# Nanobody edits against a CARDB domain-containing protein from Haloarcula

Target sequence: MQLTNTGSTTQEFEFTVTVDRETVYEETHTVAADEDGATVELDDALPDRQGTITIATTIAGTDISEETTFDDDNCYDVIVEYTGDNVVHWQSGSSDCDAFQ

Starting nanobody (VHH), numbered sequentially along the chain: QVQLVESGGGSVQPGESLRLSCQASGRDSDIRHWAWYRQAPGKQRELVARIGSRDRTFYGDSAWGRFTISRDNTRNTVYLQMTSLNVEDTAVYYCNGQRAVGDSGRYLKNYWGRGTQVTVSS

Modelled complex:
């Protein structure tokens, strides 16, 4: 999954992942600004398992936040984008979580 | 500098298929991740499909079950095979490519194509 900043100022992304009400990832990442999308890749933030997954992003020092819940059997990948005004969670899915072998 | 050029757009009737291509050119054009986005008139841009360096594929809701993303690393090219097209698929389709930068390889630089028009009408 990825954190992307297409805004005009460097921001701190407070990012959490919860699976079945258990927080499994919680970190703050500094992401520089770039109009084409300065991006930080997070390799292990999303679990490679099924369950109710909640992703929450807050821009530190602001009231800007977004929360998304996945509650089906699919595997998801997420791009988190700060646009300068909002946070958007761009999601995409796969029905075959083991297709990588 | 990396340049992305899309091709394969056009006008088709509902139920028909199209294949989009996007090729990276220029120095240091080793693309780690590819994606297709689209934007219809009066709508927000939306993610259609993604493919990673290990060929993991992910699809947005609008593409699920109808579109297939693939890549050819020897040609620095990503493809989007679109089938069962309908009027709601009418949009400009944009290629996105991401290249790893920095010492850790966790930072990604984005490149965008100019877009290719897909029009589905009866």
């Amino acid at each position: 999954m990825q954190l992307t900043n297409t805004g005009s100022t460097t921001q701190e992304f407070e990012f959490t992942v919860t699976v079945d009400r258990e927080t499994v990832y919680e970190e703050t990442h500094t992401v520089a600004a770039d109009e084409d999308g300065a991006t930080v890749e997070l390799d292990d933030a999303l679990p490679d398992r099924q369950g109710t997954i909640t992703i929450a992003t807050t821009i530190a020092g602001t009231d800007i936040s977004e929360e998304t819940t996945f509650d089906d059997d699919n595997c998801y990948d997420v791009i988190v984008e700060y646009t300068g005004d909002n946070v958007v969670h761009w999601q995409s899915g796969s029905s075959d979580c083991d297709a990588f072998q | 500098q990396v340049q992305l050029v899309e091709s394969g757009g056009g006008s088709v009737q509902p139920g028909e298929s199209l294949r989009l291509s996007c090729q990276a050119s220029g120095r240091d054009s080793d693309i780690r991740h590819w994606a297709w986005y689209r934007q219809a008139p009066g709508k927000q841009r939306e993610l259609v499909a993604r493919i990673g360096s290990r060929d993991r594929t992910f699809y947005g809701d609008s593409a699920w079950g109808r579109f297939t993303i693939s890549r050819d690393n020897t040609r620095n090219t990503v493809y989007l095979q679109m089938t069962s097209l309908n009027v709601e698929d009418t949009a400009v389709y944009y290629c996105n490519g991401q290249r790893a930068v920095g010492d850790s390889g966790r930072y990604l630089k984005n490149y965008w194509g100019r877009g290719t028009q897909v029009t589905v009408s009866s």

All structures and binding outcomes described here are computational predictions rather than measurements.

## R50L

R50L outperforms the starting design in silico by a wide margin. In CDR2, R50 forms a salt bridge with target D77 and lies against target I79, both on one strand. Leucine keeps only the I79 contact, which suggests that a compact hydrophobic partner for I79 is worth more than the charge pair. Elsewhere, binder H33 gains a hydrogen bond to target Q2, while framework Y37 and R45 engage target T6.

This mutant becomes the template, the design from which mutants are made and against which they are compared until one outperforms it.

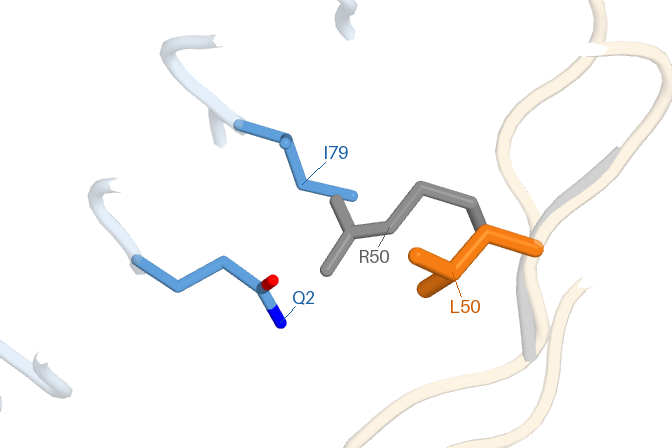
R50L near target Q2 and I79, with the old binder laid onto the new pose, the old side chain gray, the new one orange and target residues blue. In every panel, a dashed line is a polar contact in that particular model; the discussion ignores those that don't recur across predictions.

## G52L

G52L leaves predicted affinity essentially unchanged and is not kept. G52 in CDR2 has no consistent partner on the target, and leucine only grazes target Q2 and D77. Binder R56 gains a contact with target S92, but H33 loses its bond to target Q2 and R54 leaves target Q101. The added bulk seems to fit without offering a net benefit.

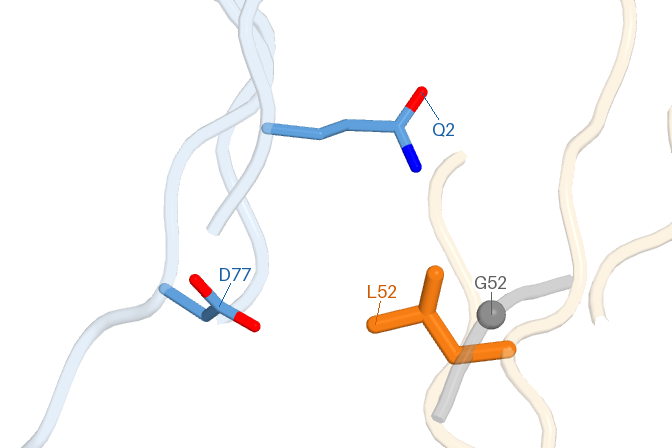
G52L with target Q2 and D77.

## Q98L + N110H

The calculation strongly disfavors Q98L + N110H. In CDR3, Q98 hydrogen-bonds to target Q2 and T39, which leucine's side chain cannot do. N110, also in CDR3, bonds to target T39 and pairs its backbone with target G37. Histidine keeps a T39 bond and reaches target T4, T6 and A38, but gives up the G37 pairing. Either the lost polar contacts or the bulkier ring could be responsible.

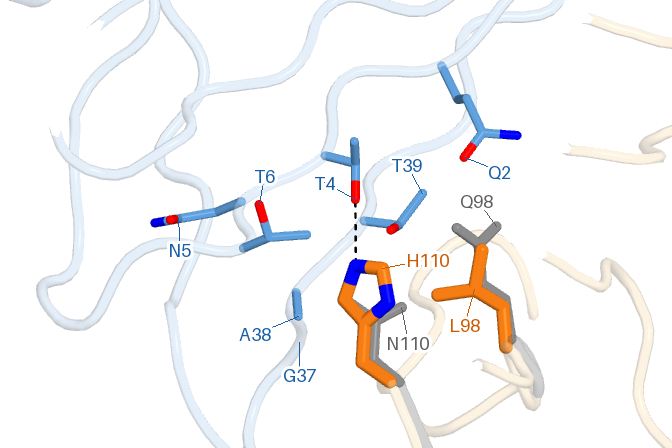
Q98L + N110H with target Q2, T4, N5, T6, G37, A38 and T39.

## Y59N

Y59N performs about as well as the template in silico and is set aside. Tyrosine and asparagine at this CDR2 position both have only marginal contact with target W90, so the aromatic ring appears dispensable.

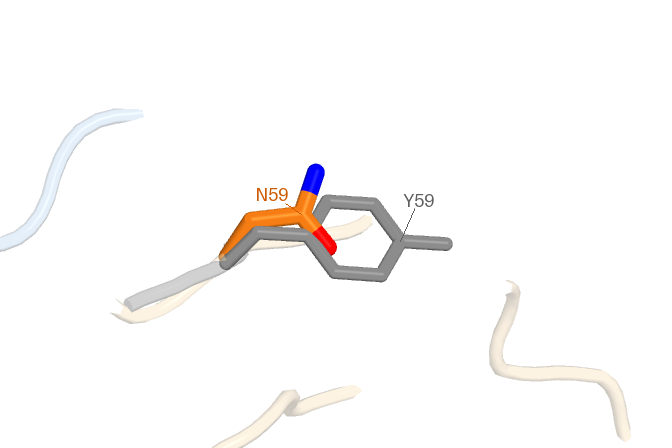
Y59N, with no target residue close enough to be drawn.

## R32S + Y107T

Predicted affinity decreases sharply with R32S + Y107T. Serine removes the salt bridge between CDR1 R32 and target E41. In CDR3, Y107 rests against target A38, whereas threonine only skims target D36 and T39. Binder N110 gains a backbone bond to target E35, but R45 loses its bond to the target T6 backbone. Both edits remove a contact, and their costs cannot be separated.

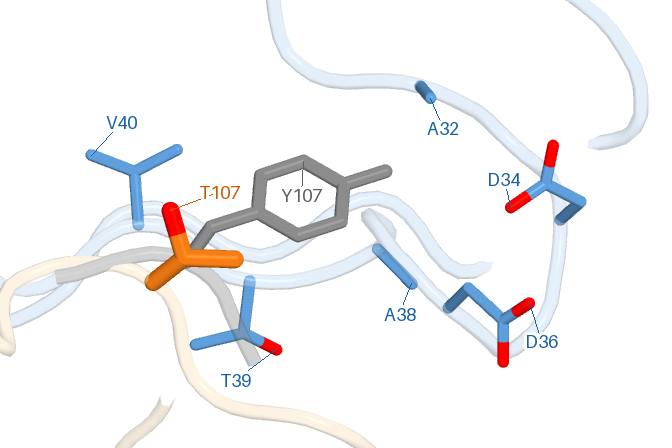
Y107T with target A32, D34, D36, A38, T39 and V40.

## L50V + Y107N

L50V + Y107N underperforms the template in silico by a large margin. Valine still meets target I79, though with a shorter reach than leucine. Asparagine gives up tyrosine's contact with target A38, and binder L108 comes away from target E41. Both mutants with a small polar residue at 107 fare poorly, hinting that the ring is useful, but each carries a second edit.

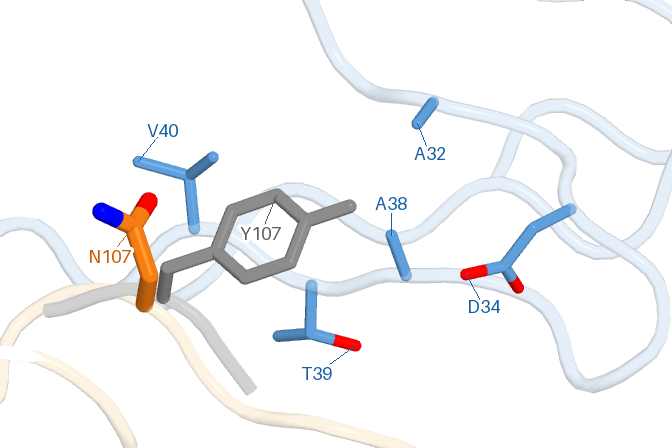
Y107N with target A32, D34, A38, T39 and V40.

## L50F + R56A

L50F + R56A is disfavored by the calculation. Phenylalanine retains target I79 and extends to target Q2, while binder H33 loses its bond to Q2. R56 in CDR2 forms a salt bridge with target D77 and both contacts and hydrogen-bonds to target F100. Alanine does none of this, merely brushing target A99. Losing the arginine is a plausible cause, although crowding by the new ring may contribute.

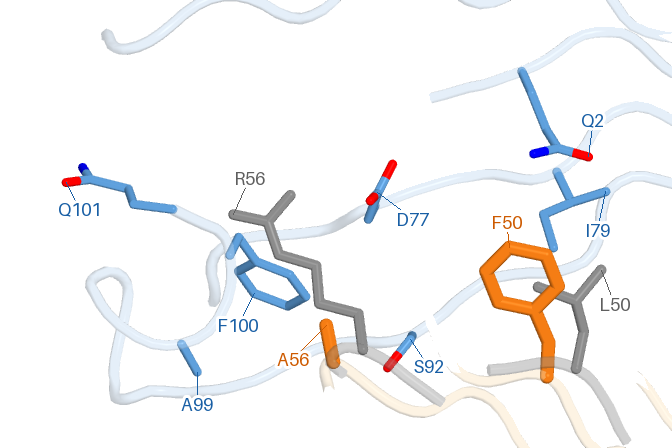
L50F + R56A with target Q2, D77, I79, S92, A99, F100 and Q101.

## L50R + L108F

With L50R + L108F, predicted affinity decreases greatly. The restored arginine contacts target I79 without recovering its D77 salt bridge. In CDR3, phenylalanine keeps L108's backbone pairing with target T39 and its contacts with T39 and E41. However, the hydrogen bonds from binder H33 to target E41 and from N110 to target T39 disappear, while framework Y37 gains one to target E81. Undoing R50L could explain much of the drop, leaving the effect of L108F uncertain.

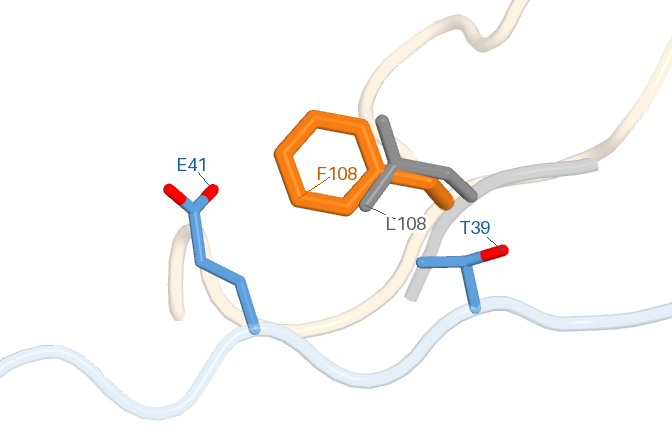
L108F with target T39 and E41.

## L50Q

L50Q is heavily disfavored by the calculation. Glutamine still reaches target I79, but binder H33 and L108 no longer lie against target E41, and R45 loses its bond to target T6. Like arginine, glutamine brings a polar group toward an aliphatic side chain, supporting the inference that this site prefers a nonpolar partner.

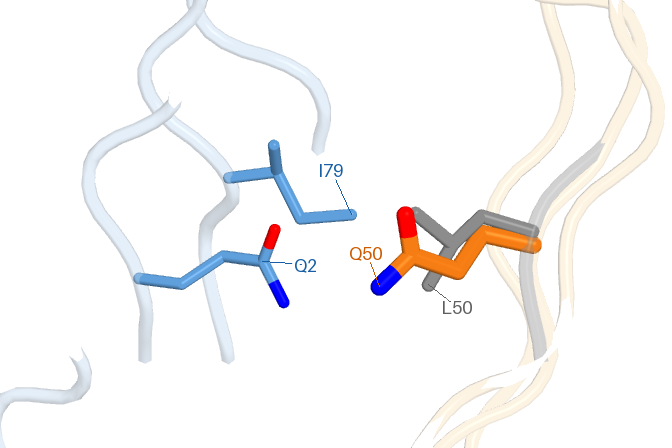
L50Q with target Q2 and I79.

## L108A

L108A underperforms the template in silico. Alanine preserves the backbone pairing with target T39 and adds one with target G37, but it is too short to reach target E41. Binder Q98 also loses its bond to T39. Backbone bonds apparently cannot replace the leucine side chain lying across this target strand.

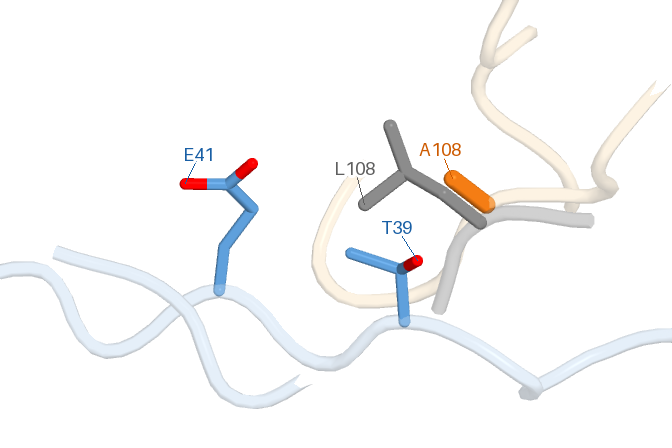
L108A with target T39 and E41.

## R106K

The calculation is indifferent to R106K, and the template stays the same. This CDR3 residue hydrogen-bonds to target E41 backbone to backbone, which lysine does equally well while conserving the positive charge.

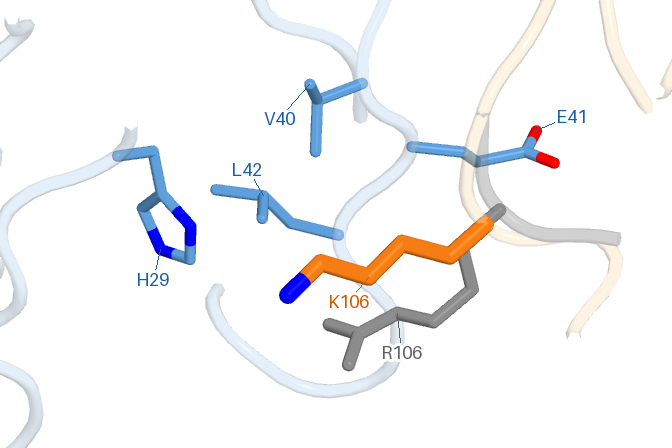
R106K with target H29, V40, E41 and L42.

## L108I

Predicted affinity decreases steeply with L108I. Isoleucine holds on to target T39 but loses target E41, and the hydrogen bonds from binder H33 to E41 and from Q98 to T39 are lost too. Because the two side chains are isomers, shape is the likely cause: branching next to the backbone may suit this tightly paired segment poorly.

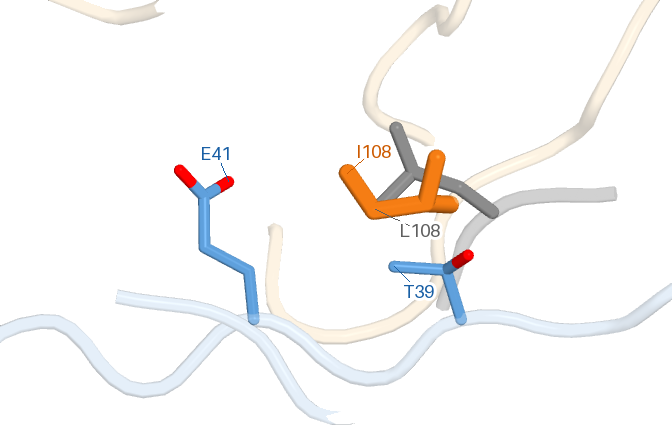
L108I with target T39 and E41.

## Y59R

Y59R is disfavored relative to the template by the calculation. Arginine, like tyrosine, has only glancing contact with target W90, and binder R45 loses its bond to target T6. The local contacts do not explain why arginine is costly where asparagine is tolerated.

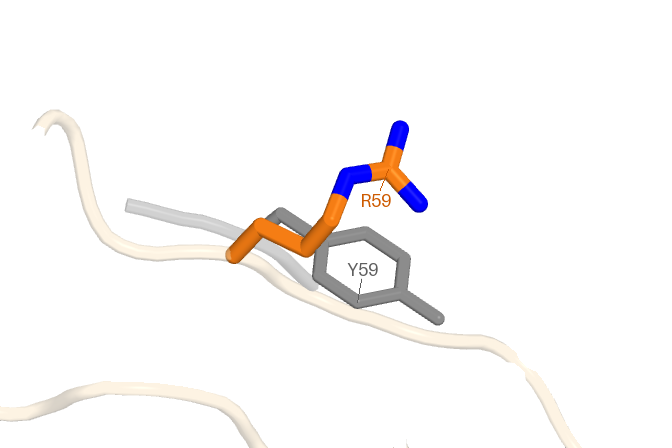
Y59R, with no target residue close enough to be drawn.

## R56N + F58Y

R56N + F58Y underperforms severely in silico. Asparagine loses R56's salt bridge to target D77 and its hold on target F100. F58 in CDR2 spans two target strands, covering D77, V78 and I79 on one and W90, Q91 and S92 on the other. Tyrosine adds a hydrogen bond to D77 but loses V78 and W90. The new bond evidently does not offset the combined changes, though neither edit is isolated.

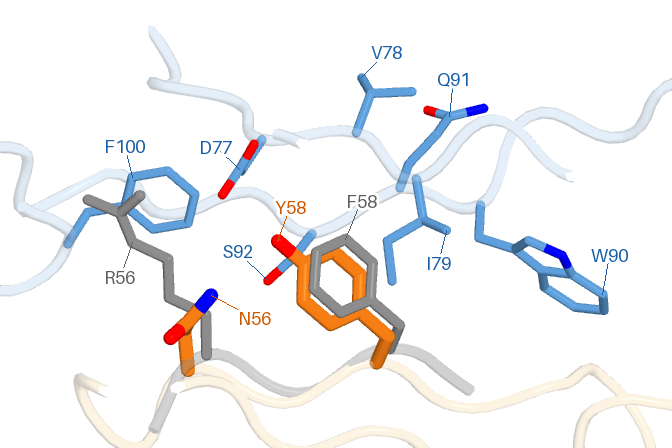
R56N + F58Y with target D77, V78, I79, W90, Q91, S92 and F100.

## Q98N

Predicted affinity holds roughly steady with Q98N, which is not adopted. The shorter amide no longer hydrogen-bonds to target Q2 or T39, while binder N110 gains a contact with target A38. Those two bonds therefore seem inessential, and their loss alone is unlikely to explain the result for Q98L + N110H.

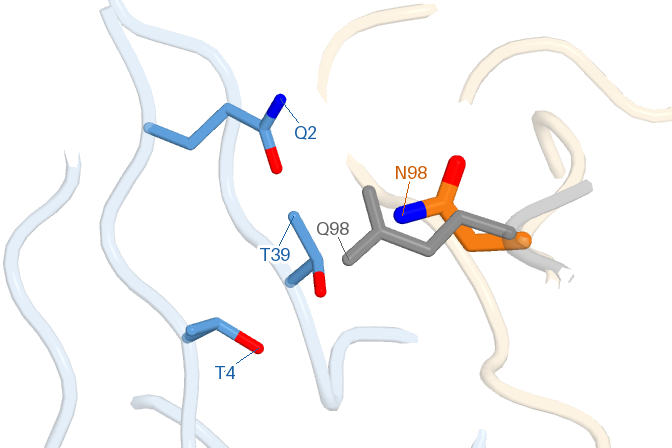
Q98N with target Q2, T4 and T39.

## F58Y + N110Q

For F58Y + N110Q, predicted affinity decreases. Tyrosine again bonds to target D77 and loses target V78. Glutamine keeps the backbone pairing with target G37 and trades the T39 bond for bonds to target T4 and the backbones of N5 and A38. Binder Y37 gains a bond to target E81, while H33 loses its bond to target Q2. The new polar contacts may do little more than replace bonds to water, and either edit could carry the penalty.

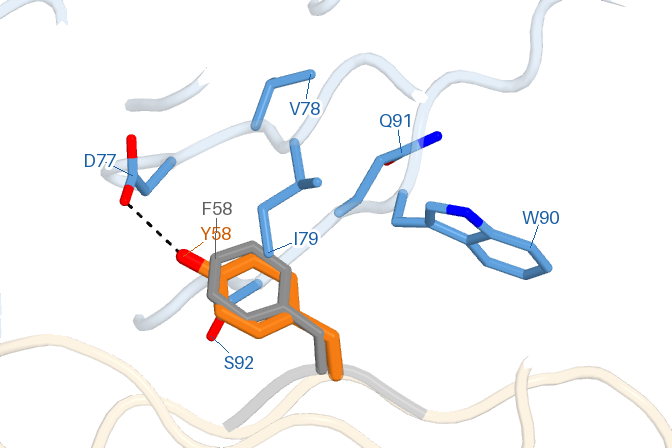
F58Y with target D77, V78, I79, W90, Q91 and S92.

## L108F + K109I

The calculation disfavors L108F + K109I by a wide margin. Phenylalanine again keeps leucine's contacts, and isoleucine drops the faint contact between CDR3 K109 and target G37. Target E41 loses both its salt bridge with binder R32 and its hydrogen bond with H33. That H33 bond is missing in both L108F mutants, suggesting that the ring disturbs the arrangement around E41, although K109I may share responsibility.

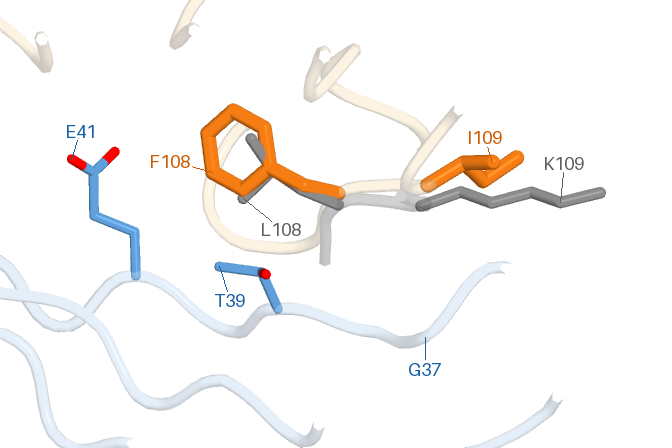
L108F + K109I with target G37, T39 and E41.

## F58H + G105A

F58H + G105A underperforms greatly in silico. The smaller, more polar histidine loses target V78 and W90, while alanine in CDR3, like glycine, stays at the fringe of target E41. Binder R106 gains a salt bridge to target E27, but Q98 loses its bond to target T39. Poorer coverage of the hydrophobic patch is a reasonable explanation, though an effect of G105A on the loop cannot be excluded.

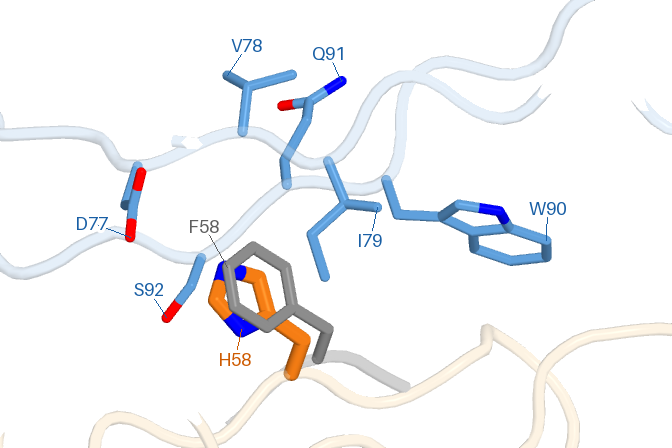
F58H with target D77, V78, I79, W90, Q91 and S92.

## S104N + G105P

S104N + G105P outperforms the template in silico and replaces it. Neither serine nor asparagine at CDR3 position 104 engages the target consistently, and proline, like glycine, only grazes target E41. Framework W112 gains a contact with target T6, while binder H33 loses its Q2 bond and its close packing with E41. These contacts do not explain the gain. Proline may stiffen the loop just before the segment that pairs with the target, but neither edit is tested alone.

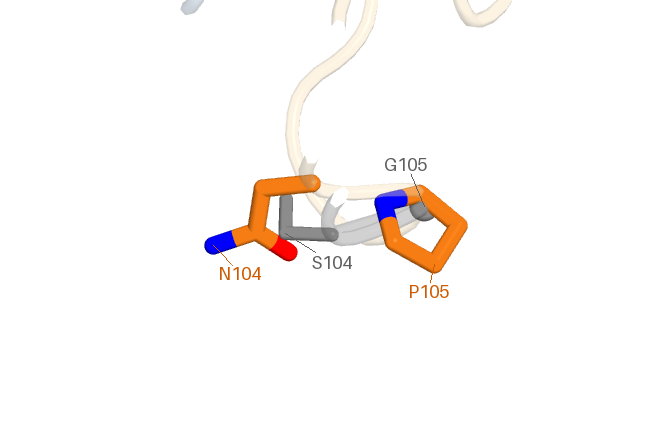
S104N + G105P, with no target residue close enough to be drawn.

## Final design

The best design carries R50L + S104N + G105P. It far outperforms the starting nanobody in silico, and its interface is predicted with confidence.

Final sequence: QVQLVESGGGSVQPGESLRLSCQASGRDSDIRHWAWYRQAPGKQRELVALIGSRDRTFYGDSAWGRFTISRDNTRNTVYLQMTSLNVEDTAVYYCNGQRAVGDNPRYLKNYWGRGTQVTVSS

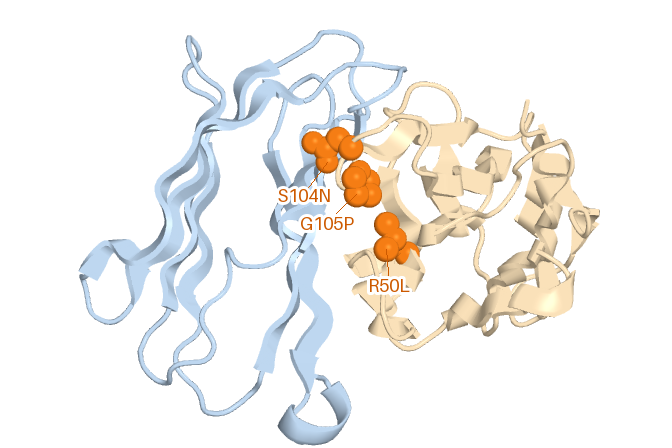
The final complex, with the target pale blue, the binder pale orange and the side chains that differ from the start shown as orange spheres.

## What the predictions favor for this target

Two regions carry the modelled interface. At the target sheet around I79 and W90, the predictions favor leucine at binder position 50, clearly ahead of arginine or glutamine. They also favor retaining F58 across the sheet and R56 to reach target D77 and F100, although those two positions are changed only in paired edits.

Along target G37 to E41, the predictions favor CDR3 backbone pairing with leucine at 108, where alanine and isoleucine both cost predicted affinity. Binder R32 and H33 supply charged and polar partners for target E41. Paired edits tentatively support keeping R32, an aromatic residue at 107 and the short amide at 110. N104 and P105 are favored together, possibly through loop shape.

Positions 52, 59, 98 and 106 each tolerate a substitution without gain, though arginine at 59 is disfavored. Overall, the predictions argue against polar side chains at 50, reshaping L108, shortening R56, and adding hydrogen bonds at the expense of well-fitted nonpolar contacts.